# Reading a minibinder's interface with an anti-sigma factor antagonist

The target is an anti-sigma factor antagonist from an Acidimicrobiia bacterium.

Target sequence: MSKHLTVDVSSEGDWYVVSVTGEVDLATAPSLRRALEDAGESSNAVLADLSGVSFMDSTGLRVLIAAHHGLEAAGGKFAVVPGDGAVARLLDITGVDDHIAVYENVSEAVGG

Starting minibinder: SSEEEEIKEVGRELARFLLENPSDFIRALMEAAEEFKERYGMSEDEFFDKVFRIIIKVRREERERQ

Modelled complex:
Amino acid sequence: MSKHLTVDVSSEGDWYVVSVTGEVDLATAPSLRRALEDAGESSNAVLADLSGVSFMDSTGLRVLIAAHHGLEAAGGKFAVVPGDGAVARLLDITGVDDHIAVYENVSEAVGG
Amino acid sequence: SSEEEEIKEVGRELARFLLENPSDFIRALMEAAEEFKERYGMSEDEFFDKVFRIIIKVRREERERQ
């Protein structure tokens, strides 16, 4: 069974950017969780660029909520670039985009 | 079951909390998840799946009324 999730990190402005490609589900969510935890240990400003994510379910949502909670508790900040597909739709129907900062793209997060 | 009815009630309460006091929603969600784990042995995955299904339903009903 080959579920695939690619994670790359970079720095853009004041953000430590975690760029994700693939599908986030039960099999791949641990990889995303680890990446966001590591990013939070390296920076107090973590941006999850999920514009390359083609599918996300509740396991992925839980990972995002936990990352937000952990960074806020540490006095940092967490934001998401959901793209214009599955992630954006999930955040909208659940209302989580009212609680986790969302940017249309990485440039907007850096400029704004 | 009592567990099933309780999670429906918590889900509805969280949905209202989201509308009325959004800054505390994440904290309330995480506290409820811990409570259900302690009381029922419910995994975080199961709790989130069930609660967000309820939240989505409540939000859909609210949008349809407006």
């Amino acid at each position: 069974m080959s579920k695939h999730l690619t994670v790359d990190v970079s720095s853009e402005g004041d953000w430590y950017v975690v760029s994700v490609t693939g599908e986030v589900d039960l099999a791949t969510a641990p990889s995303l969780r680890r990446a966001l935890e590591d990013a939070g240990e390296s920076s107090n400003a973590v941006l999850a660029d999920l514009s390359g994510v083609s599918f996300m379910d509740s396991t992925g949502l839980r990972v995002l909520i936990a990352a937000h909670h952990g960074l806020e508790a540490a006095g940092g900040k967490f934001a998401v670039v959901p793209g214009d597909g599955a992630v954006a739709r999930l955040l909208d129907i659940t209302g989580v985009d009212d609680h986790i900062a969302v940017y249309e793209n990485v440039s907007e997060a850096v400029g704004g | 079951s009592s567990e099933e009815e309780e999670i429906k009630e918590v889900g509805r309460e969280l949905a209202r909390f989201l509308l009325e006091n959004p800054s505390d929603f994440i904290r309330a969600l995480m506290e409820a998840a811990e409570e259900f784990k302690e009381r029922y042995g419910m995994s975080e995955d199961e709790f989130f799946d069930k609660v967000f299904r309820i939240i989505i339903k409540v939000r859909r009903e609210e949008r349809e009324r407006q």

Every structure here is predicted, and every verdict on binding is computed from those models rather than measured.

## Contacts along the target's helices

If Leu29→Ile and Met30→Leu go into the binder's second helix, is the complex more or less stable? More stable, the prediction says. Residue 29 largely withdraws from the target's Ile65, while residue 30, previously against only the target's His69, now reaches Ile65 too. Leucine may cover this patch more snugly than flexible methionine, though neither mutation is tested alone. Both are carried forward in the current lead.

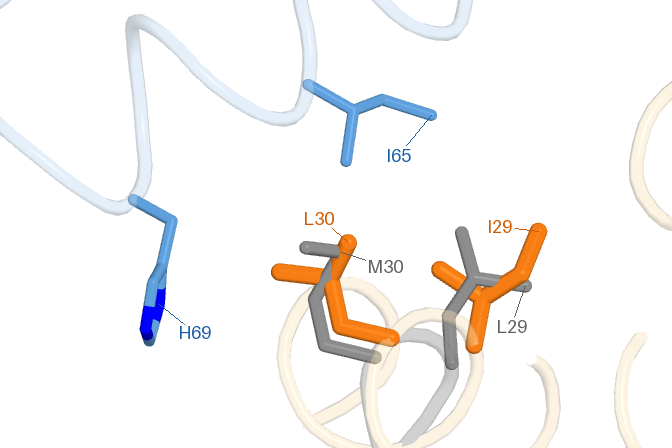
Met30→Leu and Leu29→Ile beside the target's Ile65 and His69, with old side chains in gray, new ones in orange and target residues in blue. These views use one predicted model apiece and draw its polar contacts as dashes; the text follows the consensus of the predictions, so the two can differ.

Suppose our budget covers only variants that improve binding: does Ile26→Met with Arg63→Phe qualify? It doesn't; predicted binding goes down. The binder's Ile26, in the second helix, rests against the target's Ile65, His68 and His99, and its Arg63, in the third, forms a salt bridge with the target's Asp92. Phenylalanine cannot replace that charge pair, a plausible cost, but the variant has no reliable placement to inspect.

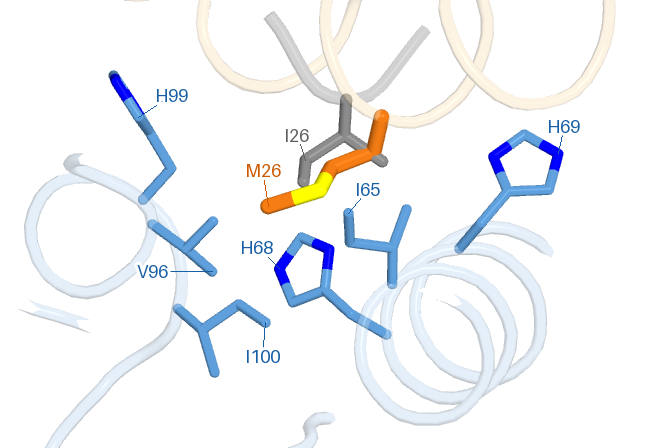
Ile26→Met among the target's Ile65, His68, His69, Val96, His99 and Ile100.

## Around the target's Thr94 and Gly95

In brief, what is the expected effect of Leu18→Tyr, Phe48→Val and Asp49→Asn? They are expected to diminish binding greatly. In the current lead, Leu18 of the first helix lies against the target's Gly95 and His99. On the third helix, Phe48 meets the target's Arg62, and Asp49 grazes its Ser58. The variant's docking is uncertain, so crowding at 18 and lost surface at 48 remain guesses.

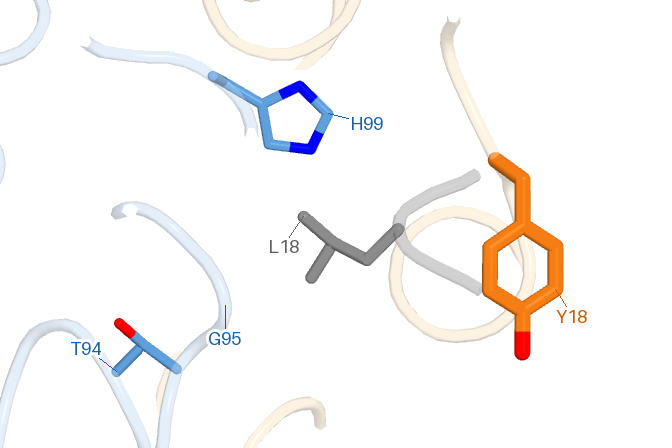
Leu18→Tyr, overlaid on the earlier design's pose, near the target's Thr94, Gly95 and His99.

What is your call on Leu18→Gln: keep, cut or indifferent? Keep; modelled binding improves greatly. Leucine offers the target's Gly95 and His99 only nonpolar contact. Glutamine stays against His99 and adds a hydrogen bond to the backbone of the target's Thr94. This step isolates one mutation, and the likely lesson is that an exposed piece of backbone is better served by a polar partner. Gln18 joins the current lead.

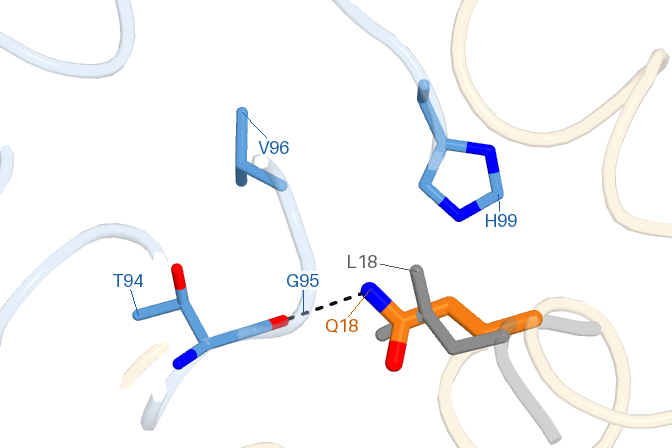
Leu18→Gln with the target's Thr94, Gly95, Val96 and His99.

Do Phe48→Arg and Arg59→Gln, both on the third helix, make this a weaker binder? Yes, far weaker by prediction, with no dependable bound arrangement. Phe48 lies against the target's Arg62 and Ile65, so arginine there would bring like charges together. The binder's Arg59 touches the target's Thr94 and hydrogen bonds to the backbone of its Asp92 and Ile93, which shorter glutamine may not reach. Either mutation could be responsible.

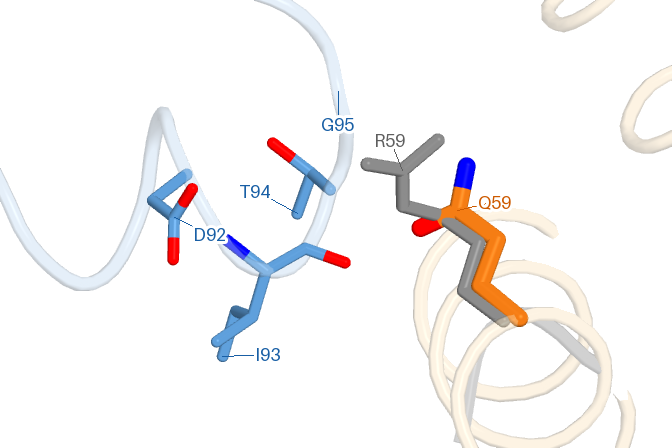
Arg59→Gln, overlaid on the earlier design's pose, beside the target's Asp92, Ile93, Thr94 and Gly95.

## The binder's second and third helices

Would Tyr40→Phe make the complex more or less stable? It comes out about equally stable in the model. This second-helix position makes no lasting contact with the target with either side chain, so the hydroxyl group appears to matter little to the interface. The current lead retains Tyr40.

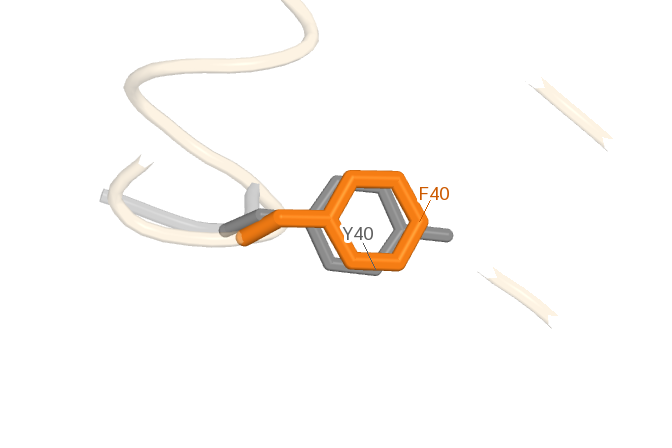
Tyr40→Phe, with no target residue near enough to draw.

Does Leu30→Val with Phe52→Tyr earn a share of a budget reserved for improvements? It doesn't; computed binding drops sharply. The binder's Leu30 spans the target's Ile65 and His69, while its Phe52 sits in a largely nonpolar patch formed by the target's Leu61, Ile65, Thr94 and Val96. Valine has less reach, and tyrosine might bury a hydroxyl without a partner. Both ideas are inferences, since the variant cannot be placed with confidence.

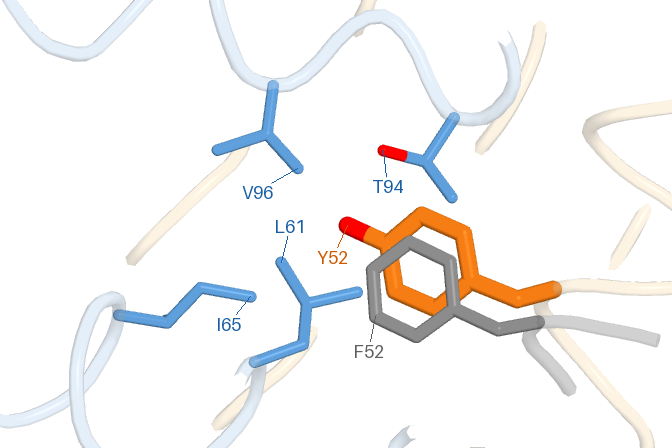
Phe52→Tyr among the target's Leu61, Ile65, Thr94 and Val96.

For a one-line report, what should we expect of Glu44→Pro? It is expected to enhance binding. Glutamate both touches the target's Arg62 and forms a salt bridge with it, whereas proline only touches it, so the contacts do not explain the gain. Position 44 lies at the start of the third helix, where proline's rigid ring is often well accommodated and may steady the backbone. Pro44 enters the current lead.

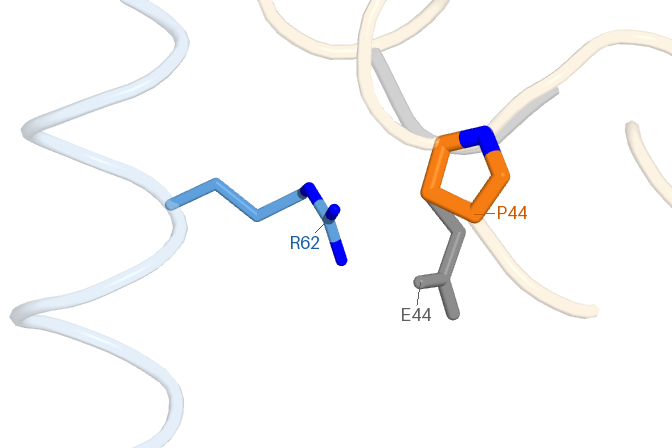
Glu44→Pro next to the target's Arg62.

Keep, cut or indifferent: where do you put Phe25→Asn with Arg59→Ile? Cut; predicted binding worsens severely, and no convincing complex emerges. The binder's Phe25, on the second helix, leans on the target's His99, and its Arg59 meets the target's Thr94 while hydrogen bonding to the backbone of Ile93. Asparagine lacks the aromatic face and isoleucine's side chain cannot donate a hydrogen bond, so two supports may vanish together.

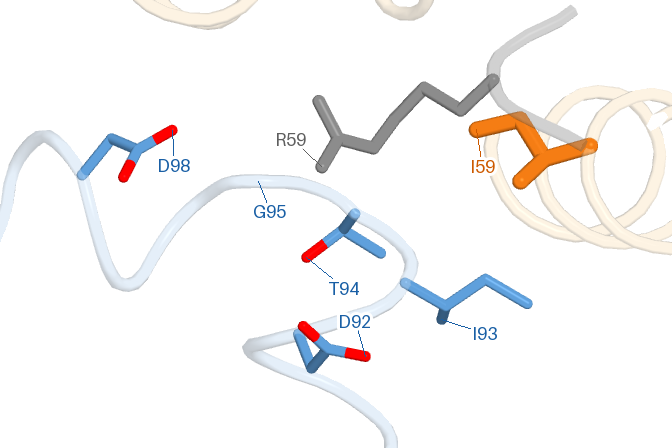
Arg59→Ile near the target's Asp92, Ile93, Thr94, Gly95 and Asp98.

## The binder's outer positions and its contact face

Might Glu9→Arg, Arg27→Pro and Met42→Leu weaken the binder? No, it is predicted to be stronger, in fact. These positions lie in the first helix, the second helix and a loop, respectively, and none holds a steady contact with the target before or after. An effect on the binder's own shape is possible, but the contacts offer no explanation. All three pass into the current lead.

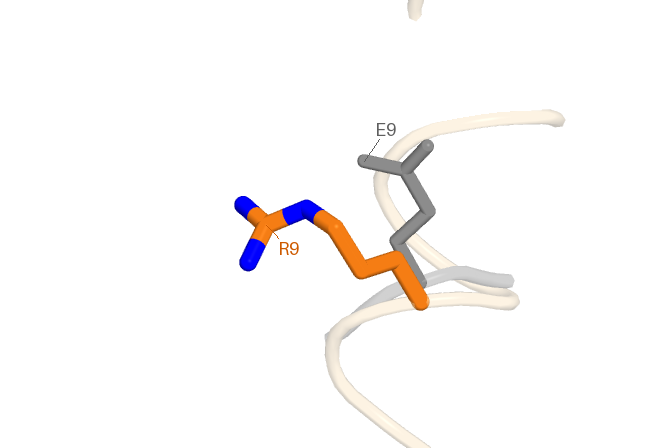
Glu9→Arg, with no target residue within drawing distance.

With Leu30→Met, Phe48→Trp and Arg59→Tyr in place, is the complex more or less stable? Much less stable, by computation, and its geometry is unresolved. In the current lead, Leu30 covers the target's Ile65 and His69, Phe48 meets its Arg62, and Arg59 bonds to its backbone at Asp92 and Ile93. Methionine at 30 is compatible with docking in the starting design, so suspicion leans toward the two new rings, without singling out either.

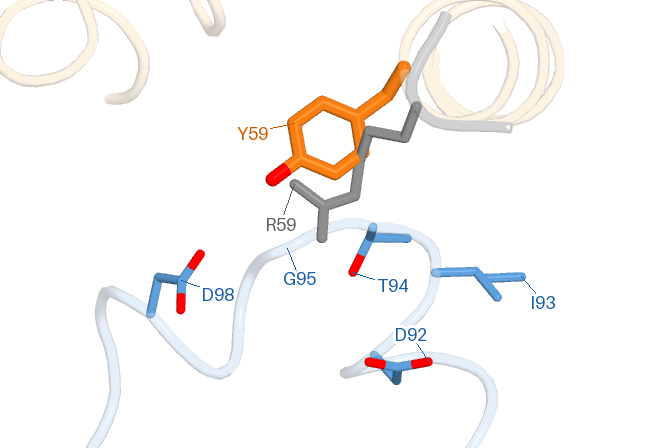
Arg59→Tyr alongside the target's Asp92, Ile93, Thr94, Gly95 and Asp98.

If we pay only for better binding, do Gln18→Tyr, Ile26→Met and Arg59→Gly qualify? They don't; modelled binding falls steeply. This step removes the amide that bonds to the target's Thr94 backbone and the arginine that bonds to the backbone just before it. It also alters the side chain nestled against the target's Ile65, His68, His99 and Ile100. With no trustworthy pose, we cannot divide the cost among the three.

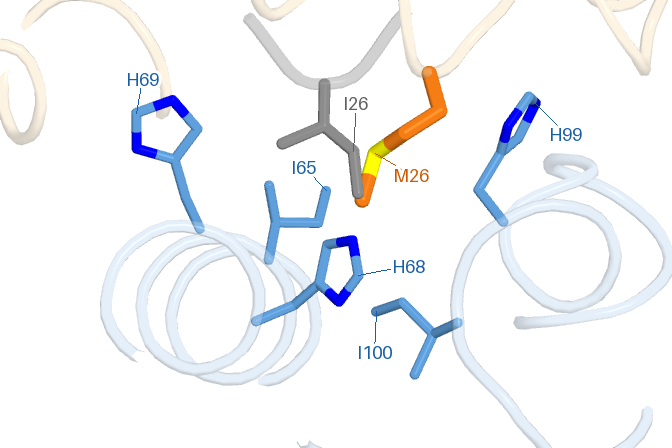
Ile26→Met facing the target's Ile65, His68, His69, His99 and Ile100.

What is the short forecast for Ile26→Thr, Ile56→Ala and Arg59→Met? They are expected to diminish binding markedly. Threonine brings a hydroxyl to the spot beside the target's Ile65 and Ile100. Alanine trims a third-helix side chain that rests on the target's Ile93 and Thr94, and methionine cannot reproduce arginine's hydrogen bonds to the target backbone. Packing and polar anchoring may both suffer, though the new contacts cannot be read reliably.

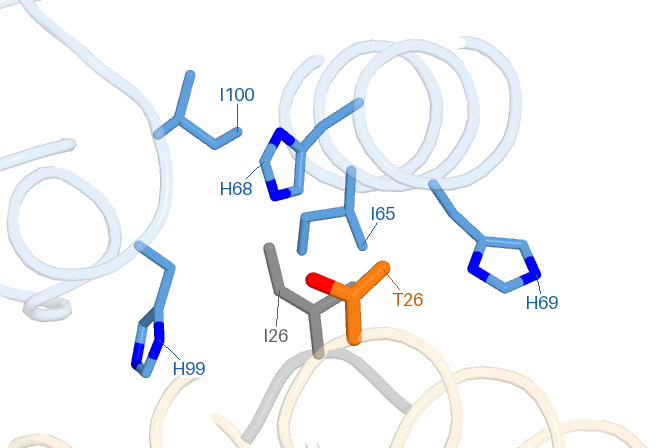
Ile26→Thr with the target's Ile65, His68, His69, His99 and Ile100.

## From the target's Ser58 to its histidines

How would you call Ala15→Val with Asp49→Ala: keep, cut or indifferent? Keep; predicted binding improves. Asp49 only brushes the target's Ser58, whereas Ala49 makes a backbone hydrogen bond with it. Perhaps the small, uncharged side chain lets the third helix settle closer. Position 15, on the first helix, has no persistent target contact either way, but valine could contribute from within the binder. The current lead takes both.

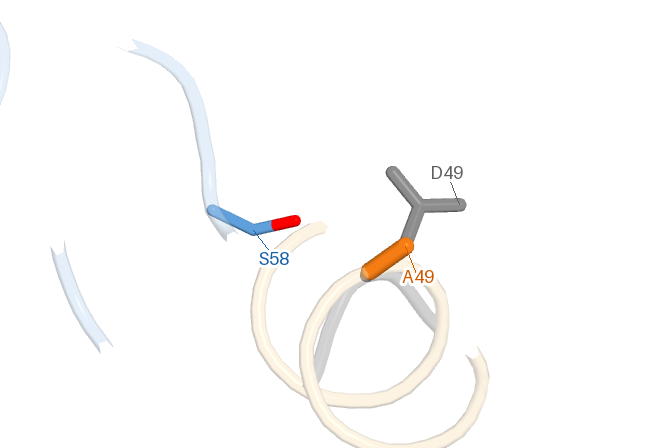
Asp49→Ala beside the target's Ser58.

Is the binder weaker with Ile26→Trp? Yes, much weaker in the prediction. Tryptophan keeps isoleucine's contacts with the target's Ile65, His68 and His99, reaches its Val96 and Ile100, and hydrogen bonds to His68. Elsewhere, the binder's Pro22 comes to rest on the target's His99, but its Arg63 loses the salt bridge to the target's Asp92. The large ring may shift the whole binder, which would explain why extra local contacts bring no benefit.

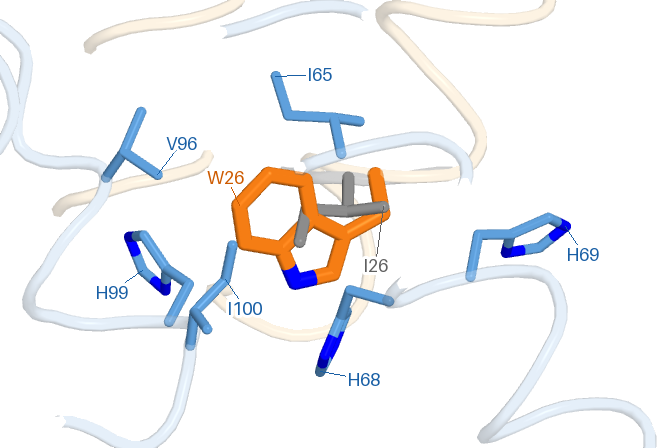
Ile26→Trp amid the target's Ile65, His68, His69, Val96, His99 and Ile100.

Does the complex gain or lose stability with Leu30→Phe and Asp45→Met? It is computed to lose a great deal, and the binder finds no clear seat. Asp45, early in the binder's third helix, touches the target's Leu26 and Thr59 and forms a salt bridge with its Arg62. Methionine gives up that charge pairing, while phenylalanine may be too bulky for leucine's place against the target's Ile65 and His69.

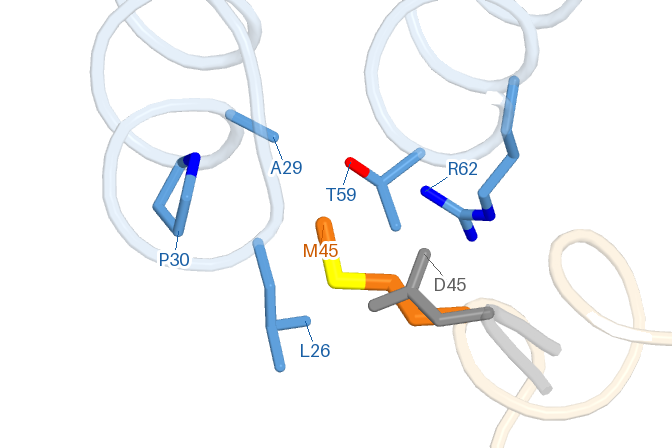
Asp45→Met near the target's Leu26, Ala29, Pro30, Thr59 and Arg62.

## The target's stretch from Ile93 to His99

On a budget for improvements alone, do Ala49→Glu, Ile56→Ala and Arg59→Tyr qualify? They don't; expected binding declines. Glu49 preserves the backbone hydrogen bond with the target's Ser58. Ala56, however, loses the target's Thr94 and scarcely reaches its Ile93. Tyr59 stays against the target's Thr94 and Gly95, but trades the hydrogen bond to the Ile93 backbone for one to Asp98. Thinner packing and that exchange are plausible costs, and the added charge at 49 may also count.

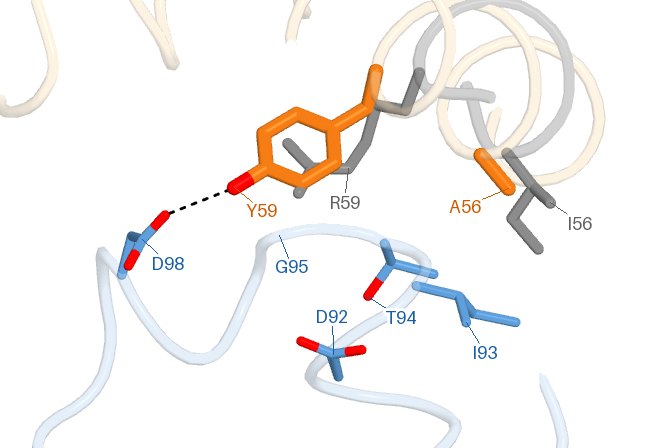
Arg59→Tyr and Ile56→Ala by the target's Asp92, Ile93, Thr94, Gly95 and Asp98.

What effect should Gln18→Asn with Ile26→Val have? The pair is expected to diminish binding. Each side chain becomes one carbon shorter. Asn18 still touches the target's His99 and now hydrogen bonds to it in place of the Thr94 backbone. Val26 keeps the target's Ile65 and His68 but exchanges His99 for His69. Reach seems to matter even when the chemistry is conserved, though this step cannot say at which position.

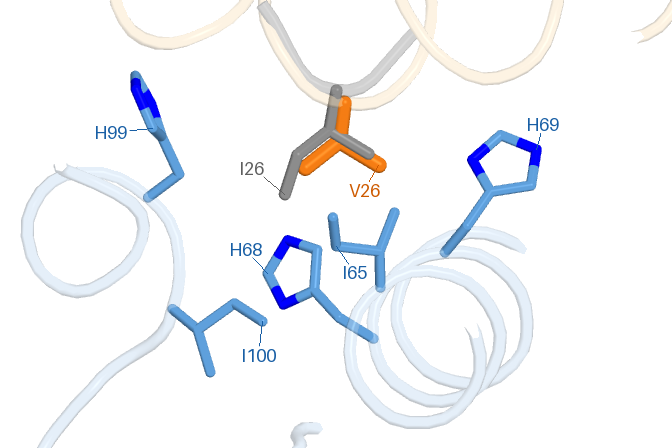
Ile26→Val against the target's Ile65, His68, His69, His99 and Ile100.

## The interface as a whole

The best design overall is the one completed by Ala15→Val and Asp49→Ala. It also carries Glu9→Arg, Leu18→Gln, Arg27→Pro, Leu29→Ile, Met30→Leu, Met42→Leu and Glu44→Pro. Its interface is modelled with confidence, and it is predicted to bind far better than the starting minibinder.

Final sequence: SSEEEEIKRVGRELVRFQLENPSDFIPAILEAAEEFKERYGLSPDEFFAKVFRIIIKVRREERERQ

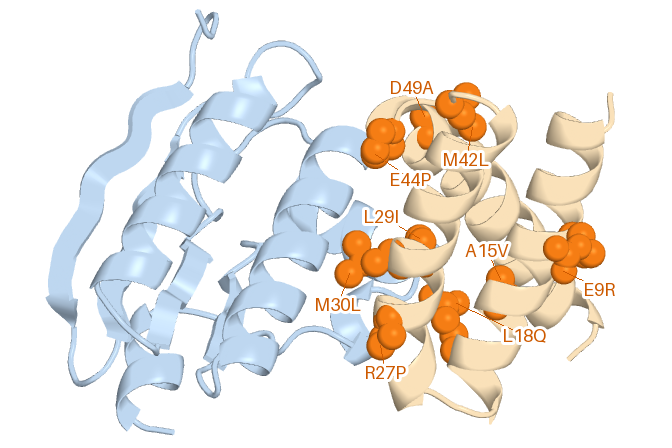
The whole final complex, with the target in pale blue, the binder in pale orange and side chains that differ from the start as orange spheres.

So what does this target want from a binder? The predictions favor a nonpolar center of well-fitted side chains. The binder's Ile26 and Leu30 cover the target's Ile65 and nearby histidines, and its Phe52 fills the patch between the target's Leu61, Ile65, Thr94 and Val96. Around them, the binder's Phe25 meets the target's His99, its Phe48 meets the target's Arg62, and its Ile55 and Ile56 lie against the target's Thr94.

At the edges, the predictions favor polar groups with enough reach. The clearest case is glutamine at binder position 18, bonding to the target's Thr94 backbone. The binder's Arg59 bonds to the target's Ile93 backbone, while its Asp45 and Arg63 pair with the target's Arg62 and Asp92, respectively. Proline is favored at binder position 44, and alanine at 49 in company with valine at 15.

The firmest thing to avoid is tryptophan at binder position 26. Designs also fare worse in the predictions when they replace Arg59 or the interface phenylalanines, shrink Ile56, swap out Ile26 or Leu30, or remove the charge at 45 or 63. Those mutations come in combinations, so each is a caution whose individual cost remains unknown.